Biochemist: The target is the UPF0102 protein DB32_004213 from Myxococcota, possibly just one domain of it.

Target sequence: MLAMRTRAETGSEAEALVAAKLASQGFAILGRNVRVGRLELDVIARRGSMIVVCEVRARSSARIAEPVESIDRAKIARIRRATAQWLTTAGLGGVSVRFDAASVVFDQDPPRIEYYEEAF

The starting design is a 93-residue minibinder: MTKVERFPEEAALDVFEALLEEVMKKGGKPPLSEEEVDAMTAEEIRKNMREIYYKYLGDEFAEDIEWLLTQPLMKDLRNARILFKEFLRELAR

Structure prediction before any mutation:
Amino acid sequence: MLAMRTRAETGSEAEALVAAKLASQGFAILGRNVRVGRLELDVIARRGSMIVVCEVRARSSARIAEPVESIDRAKIARIRRATAQWLTTAGLGGVSVRFDAASVVFDQDPPRIEYYEEAF
Amino acid sequence: MTKVERFPEEAALDVFEALLEEVMKKGGKPPLSEEEVDAMTAEEIRKNMREIYYKYLGDEFAEDIEWLLTQPLMKDLRNARILFKEFLRELAR
């Protein structure tokens, strides 16, 4: 019997799956649920000179996909601000930053990852 | 592709635009003229922007406001003047 997932468990599982996907592509996972003030960055990864900050969403159905442009300007600015603050603290130079989005759909086993590079 | 050295400036501009939009959503009005900005120091500009932001936005955006106002672009008089004039101009529309 399959147990029902809570929203918190689904969100945590989604972030783990995305981190595993990035790791399989050669990214080093620098952090998950990284707090910067009141914000949390979902997944931060690095491959060579590139830092990826990926926002992760858990979905129960593929038919409910959020378009990238539905992320409001204020949230985008906050994520980019938090990334700037984190990079300063980490002392990283000579890197570029790419902001990705991922949707993890729990309509099958294993869940399906819809990954969007340079989403914002 | 944005390099780290220039990214903080780009992020600061993004925050500036987002905060301006939020003040406009709250019905913000310019409390002074663009000509008055020409007589201000960068410190006075930051003080006035802080007062306007908190008047309309309260504490919801406090982290974003304070981070923006500590960025190099807001400490440089020329840049601060340009941005504050843009801010006032947009609120006047």

How does it sit on the target?

Structural biologist: Every structure and outcome here is a prediction, with no binding measurements behind it. Binder helices 1 and 4 lie against an arginine-rich target helix. From helix 1, Phe7 rests on target Arg80, Thr83, Ala84 and Phe99, while Asp14 and Glu21 form salt bridges with target Arg80 and Arg73, respectively. From helix 4, Glu63 and Asp64 share salt bridges to target Arg38, Arg78 and Arg81 between them, and Trp67 lies against target Arg81 and Gln85. The binder's N-terminus makes backbone hydrogen bonds with target Val95 and Val97.

Biochemist: What happens with the binder substitutions D14E and E60R?

Structural biologist: The variant ranks far lower than its parent, meaning the best design so far. Asp14 pairs with target Arg80, and Glu60 hydrogen-bonds through its backbone to target Arg78, but the variant has no reliable pose to compare. An arginine facing so basic a surface may be repelled, though the two effects can't be separated.

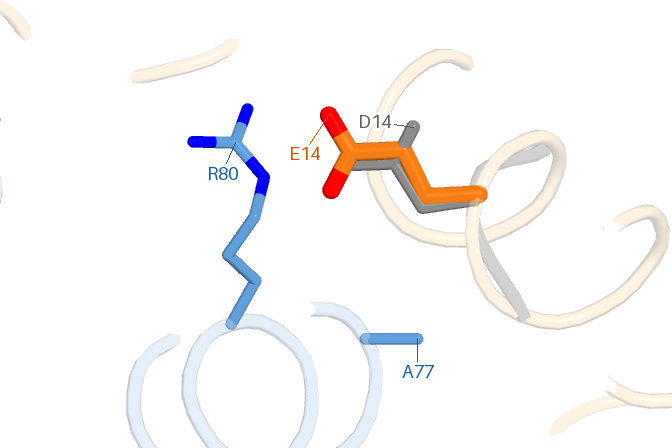
D14E overlaid on the parent's pose, with the old side chain gray, the new one orange, and target Ala77 and Arg80 blue. The close-ups each come from a single predicted structure, whose polar contacts are dashed; a bond that most other predictions lack is treated as absent in the text.

Biochemist: And F61Y with D64N, both in helix 4?

Structural biologist: The modelled interaction gets much weaker, and the binder's placement becomes uncertain. In the parent, Phe61 leans on target Arg78, and Asp64 bridges target Arg78 and Arg81. Asparagine keeps roughly the shape of aspartate but lacks its charge, a plausible cost between arginines, although this pair alone can't clear the tyrosine.

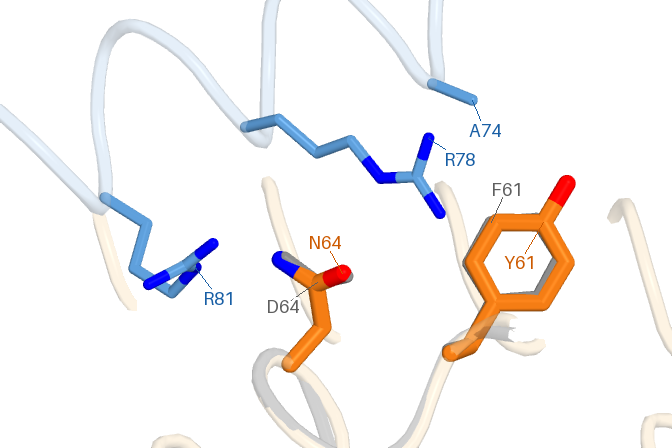
D64N and F61Y overlaid on the parent's pose, near target Ala74, Arg78 and Arg81.

Biochemist: What about A11D alone?

Structural biologist: It ranks far lower. Ala11, in helix 1, sits against target Arg80, and with aspartate there no dependable pose emerges. An acid beside an arginine sounds attractive, but this spot may be too tight for anything much larger than a methyl group.

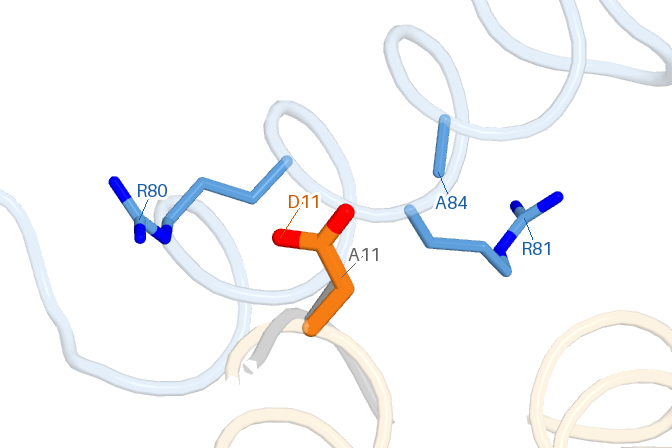
A11D overlaid on the parent's pose, beside target Arg80, Arg81 and Ala84.

Biochemist: How does E60D with E63K fare?

Structural biologist: Far lower than the parent, with no trustworthy pose. Besides the Glu60 backbone bond, the parent has Glu63 touching target Gly37 and Arg38, hydrogen-bonding to the Arg38 backbone, and pairing with target Arg38 and Arg81. Reversing that charge seems likelier to hurt than shortening Glu60, but neither is isolated.

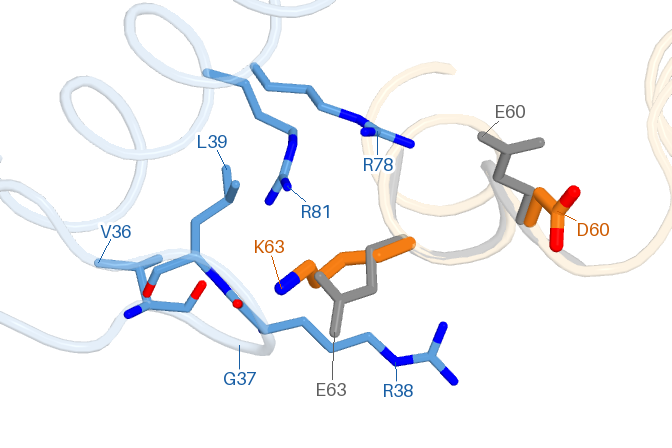
E63K and E60D overlaid on the parent's pose, with target Gly37, Arg38, Arg78 and Arg81.

Biochemist: What do D14S and E86K do?

Structural biologist: This variant ranks higher and becomes the parent, carrying both forward. Ser14 still touches target Ala77 but gives up the salt bridge to target Arg80. Binder position 86, in helix 5, has no consistent target contact before or after. The contacts don't explain the gain, though they show that this salt bridge is dispensable here.

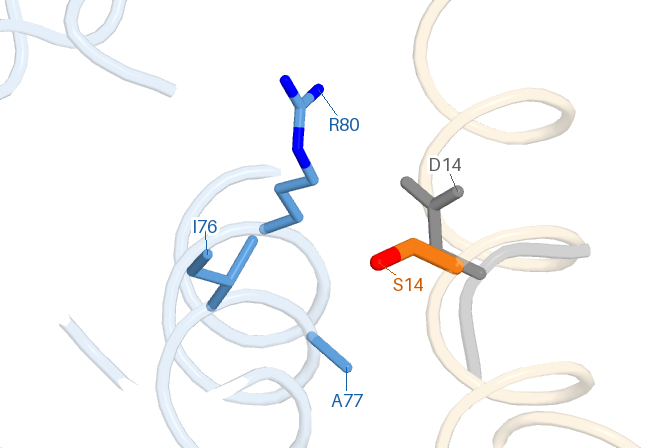
D14S with target Ile76, Ala77 and Arg80.

Biochemist: And M1N with E17G?

Structural biologist: The modelled interaction weakens sharply, leaving no clear pose. In the parent, the N-terminal Met1 lies against target Met50, Ser96, Val97 and Arg98, and Glu17 forms a salt bridge with target Arg73. Asparagine offers less nonpolar surface, while glycine removes the charge and may loosen helix 1. Either could be responsible.

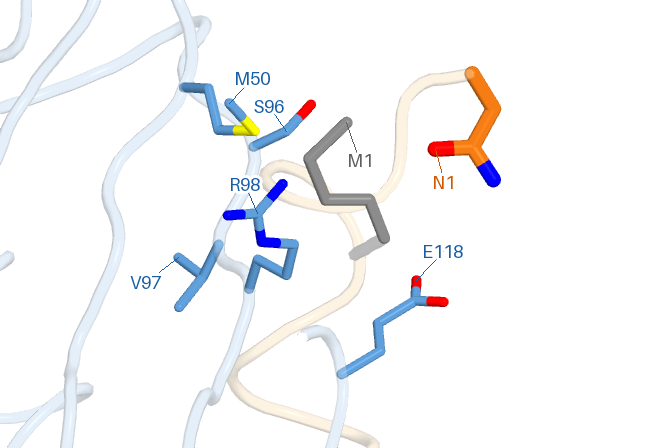
M1N overlaid on the parent's pose, near target Met50, Ser96, Val97 and Arg98.

Biochemist: What about E17Q with F61L?

Structural biologist: That ranks far lower. Gln17 still touches target Arg73, but without the salt bridge, and Leu61 only grazes target Arg78, where Phe61 rests against it. Binder Glu60 also loses its backbone bond to that arginine, while binder Glu21 gains packing on target Arg73. A flat ring may support an arginine better than leucine does, though the lost charge could matter too.

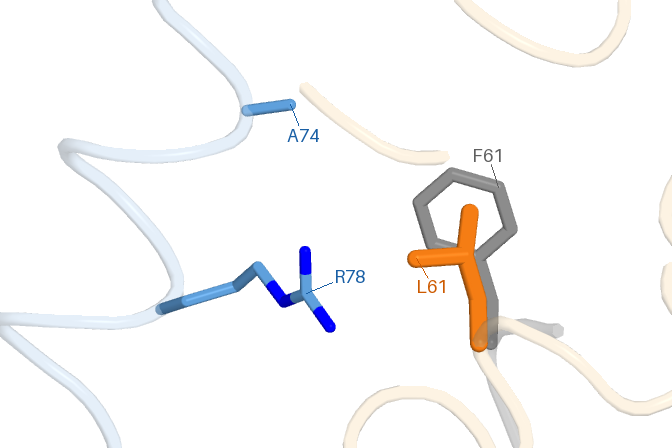
F61L with target Ala74 and Arg78.

Biochemist: How do V4S and V15F, both in helix 1, turn out?

Structural biologist: They give a much weaker modelled interaction and no settled pose. Val4 touches target Val95 and shares a backbone hydrogen bond with it, while Val15 meets target Ala77. Serine may sacrifice nonpolar contact, and phenylalanine may crowd the neighbouring helices.

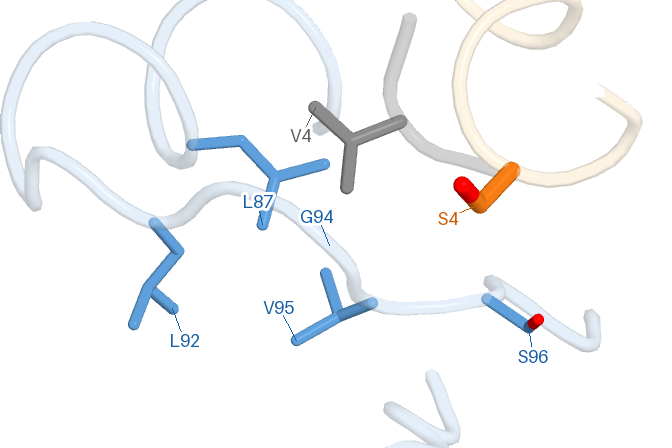
V4S overlaid on the parent's pose, near target Leu87, Leu92 and Val95.

Biochemist: And K3Q with A11Y?

Structural biologist: The pair ranks far lower. Gln3 loses the faint contact Lys3 has with target Val95 and Ser96. Tyr11 keeps target Arg80 and reaches target Phe99, but the binder shifts. Its Asp59 gains a backbone bond to target Arg38, while Val4 stops packing against target Val95 and Phe7 leaves target Arg80 and Thr83. The bulky ring probably displaces its neighbours.

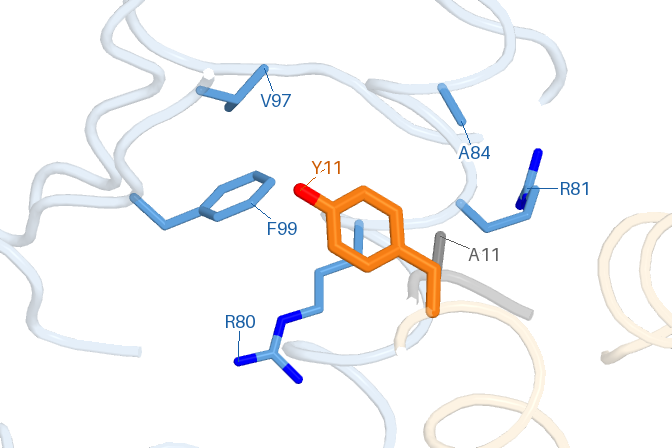
A11Y with target Arg80, Ala84, Val97 and Phe99.

Biochemist: What does A11Y do by itself?

Structural biologist: It also ranks far lower, so tyrosine needs no help from K3Q to cause a large drop. No reliable pose shows what replaces the contact between Ala11 and target Arg80. As with aspartate, lack of room is a reasonable inference.

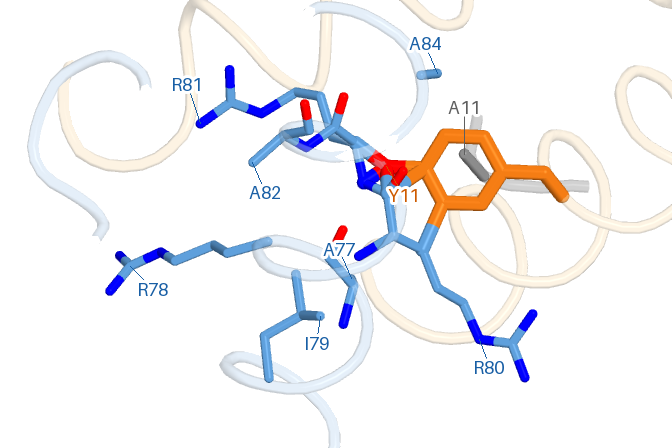
A11Y with target Ala77, Arg80, Arg81 and Ala84.

Biochemist: And A11R with D64P?

Structural biologist: The modelled interaction gets far weaker, and the binder can't be placed with confidence. Arginine puts bulk and positive charge where Ala11 meets target Arg80. Proline removes the acid that pairs with target Arg78 and Arg81, and may distort helix 4. Both are plausible causes.

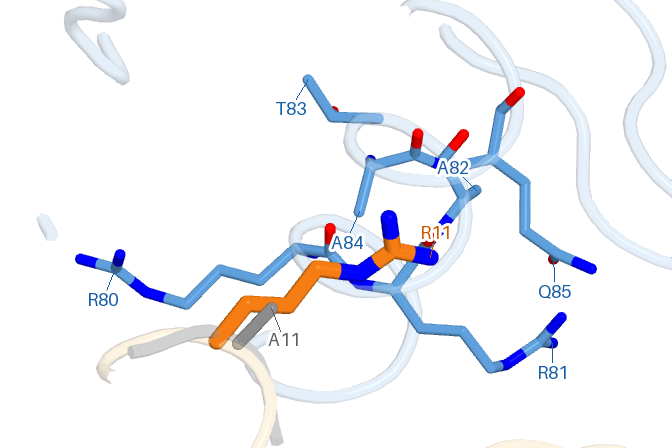
A11R overlaid on the parent's pose, beside target Arg80, Arg81 and Ala84.

Biochemist: What happens with E5M and F61Y?

Structural biologist: The modelled interaction gets stronger, and both pass into the new parent. Tyr61 rests on target Arg78 just as Phe61 does. In helix 1, Glu5 only brushes target Gly94 and Met5 has no lasting contact, while binder Val4 loses its packing against target Val95. Nothing in these contacts accounts for the improvement.

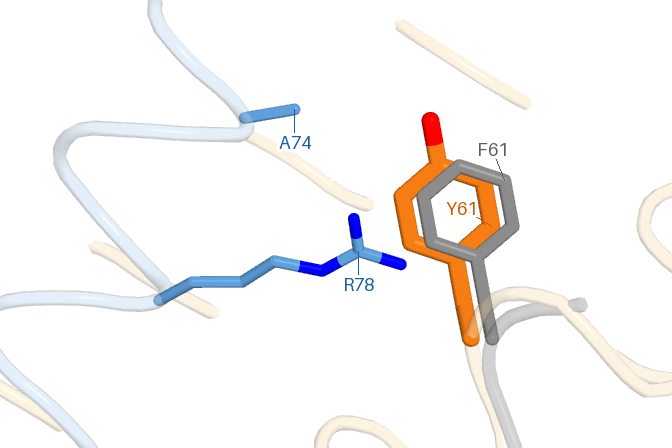
F61Y with target Ala74 and Arg78.

Biochemist: What if Y61F restores the phenylalanine?

Structural biologist: It ranks about level, so the parent keeps Tyr61. Either ring lies against target Arg78, and the hydroxyl seems to matter little. That points to E5M as the source of the preceding gain. It also casts suspicion on D64N in the earlier pairing with F61Y, although the parent differs.

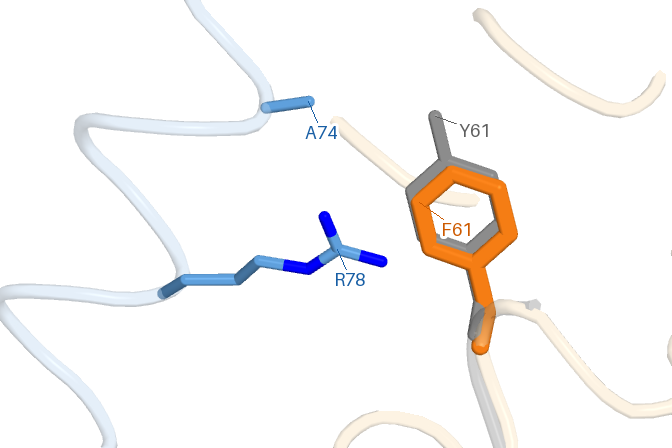
Y61F with target Ala74 and Arg78.

Biochemist: How about F7D with E21Y?

Structural biologist: This ranks far lower. Phe7 nestles among target Arg80, Thr83, Ala84, Leu87, Val97 and Phe99, whereas Asp7 holds none of them. Tyr21 touches target Arg73 but can't keep the Glu21 salt bridge. Binder Lys3 gains target Phe120, and Met5 gains target Thr83 and a backbone bond to Val97, while binder Trp67 loses target Ala84. Stripping the ring from a largely nonpolar patch is probably costly, though E21Y may contribute.

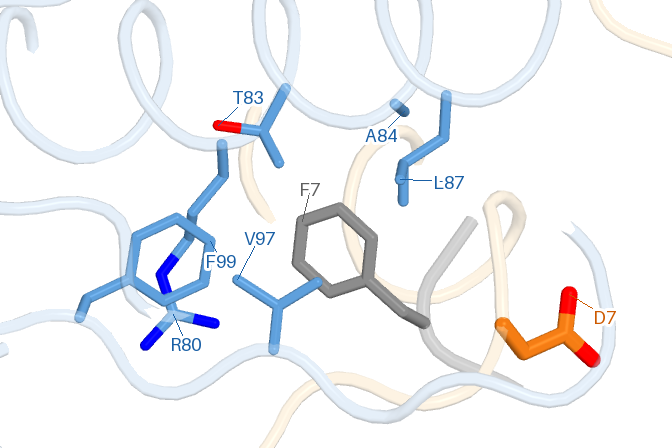
F7D with target Arg80, Thr83, Ala84, Leu87, Val97 and Phe99.

Biochemist: And F7E with S14D?

Structural biologist: The modelled interaction is much weaker. Glu7 and Asp14 both gain salt bridges to target Arg80, and Asp14 still touches target Ala77. Of the ring's packing, however, Glu7 retains only target Phe99, and binder Trp67 again loses target Ala84. Added charge pairs apparently can't replace the aromatic contact, though undoing D14S may share the blame.

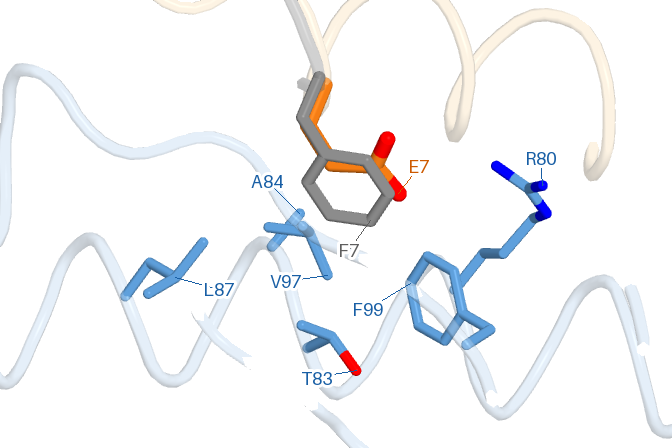
F7E with target Arg80, Thr83, Ala84, Leu87, Val97 and Phe99.

Biochemist: What does P8I do?

Structural biologist: It ranks higher and is carried forward. Pro8, in helix 1, has no stable target contact, whereas Ile8 meets target Ala84. Nearby, Lys3 settles against target Val95, and Val4 against target Leu87 and Gly93. Isoleucine probably extends the nonpolar surface beside binder Phe7, and removing proline may also let the start of the helix sit better.

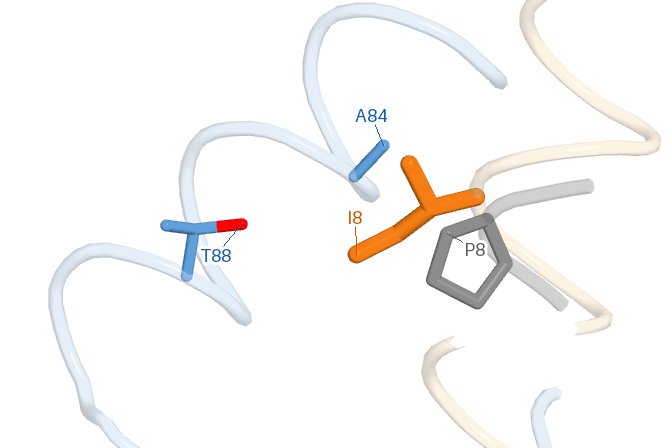
P8I with target Ala84 and Thr88.

Biochemist: And V23I with L77P?

Structural biologist: The ranking is essentially unchanged, and neither is kept. Binder positions 23, in helix 1, and 77, in helix 5, make no persistent target contact before or after. Elsewhere Val15 gains packing on target Arg81, Asp64 loses its packing there, and Val4 leaves target Leu87, with little net effect.

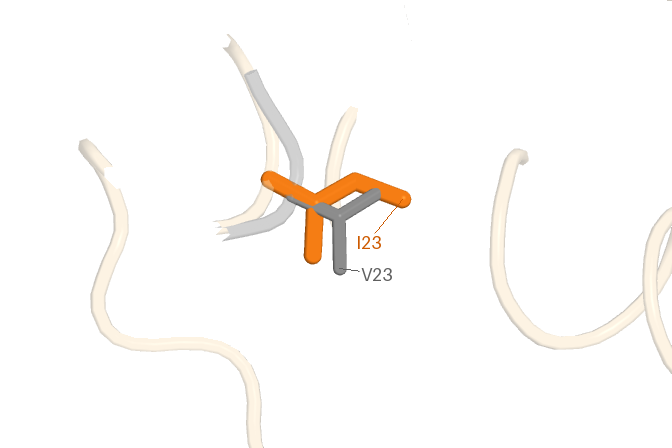
V23I, with no target residue near enough to draw.

Biochemist: What about E21D with D64P?

Structural biologist: It ranks lower, so the parent stays. Asp21 touches target Arg73 and preserves the salt bridge. Pro64 still touches target Arg81, but the Asp64 salt bridges to target Arg78 and Arg81 disappear. Its neighbours let go too: Glu60 and Tyr61 lose their contacts with target Arg78, and Glu63 its salt bridge to target Arg81. This suggests proline disturbs the helix 4 network, though it isn't tested alone.

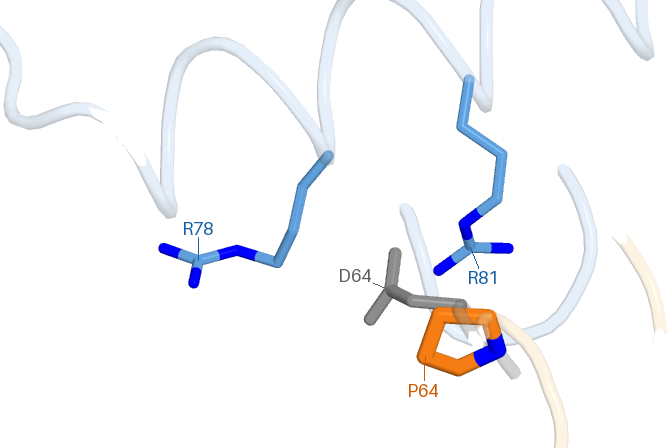
D64P with target Arg78 and Arg81.

Biochemist: Which design is best overall?

Structural biologist: The one carrying E5M, P8I, D14S, F61Y and E86K. It ranks far higher than the starting design, and its interface is predicted with confidence.

Its sequence: MTKVMRFIEEAALSVFEALLEEVMKKGGKPPLSEEEVDAMTAEEIRKNMREIYYKYLGDEYAEDIEWLLTQPLMKDLRNARILFKKFLRELAR

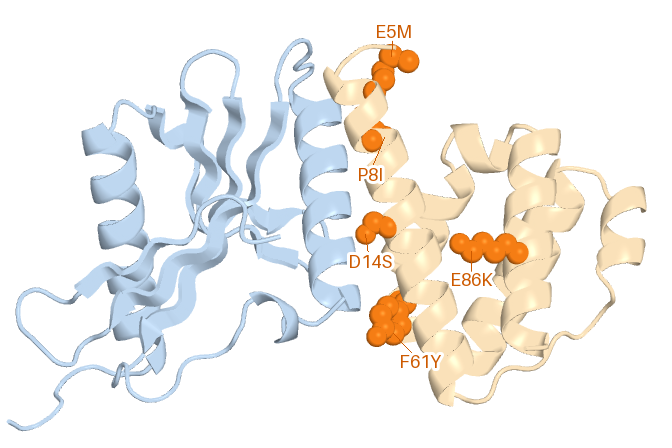
The whole final complex, with the target pale blue, the binder pale orange, and side chains that differ from the start as orange spheres.

Biochemist: So what does this target want from a binder?

Structural biologist: The predictions favor a nonpolar face on helix 1. Phe7 covers target Thr83, Ala84, Leu87, Val97 and Phe99, with Val4 and Ile8 alongside. Ala11 stays small against target Arg80, and Val15 and Ala18 meet target Ala77 and Arg73. Glu21 supplies an acid for that same Arg73.

On helix 4, they favor acids and aromatic rings around the target's arginines: Glu63 at the target's Arg38 loop and Arg81, Asp64 between target Arg78 and Arg81, phenylalanine or tyrosine at 61 against target Arg78, and Trp67 over target Arg81, Ala84 and Gln85.

They disfavor larger residues at binder position 11. On the less direct evidence of paired substitutions, they also disfavor acids at 7, leucine at 61, positive charge at 60 or 63, and asparagine or proline at 64. Basic as this surface is, the predictions favor acids only at particular sites, with close nonpolar packing preserved around binder Phe7.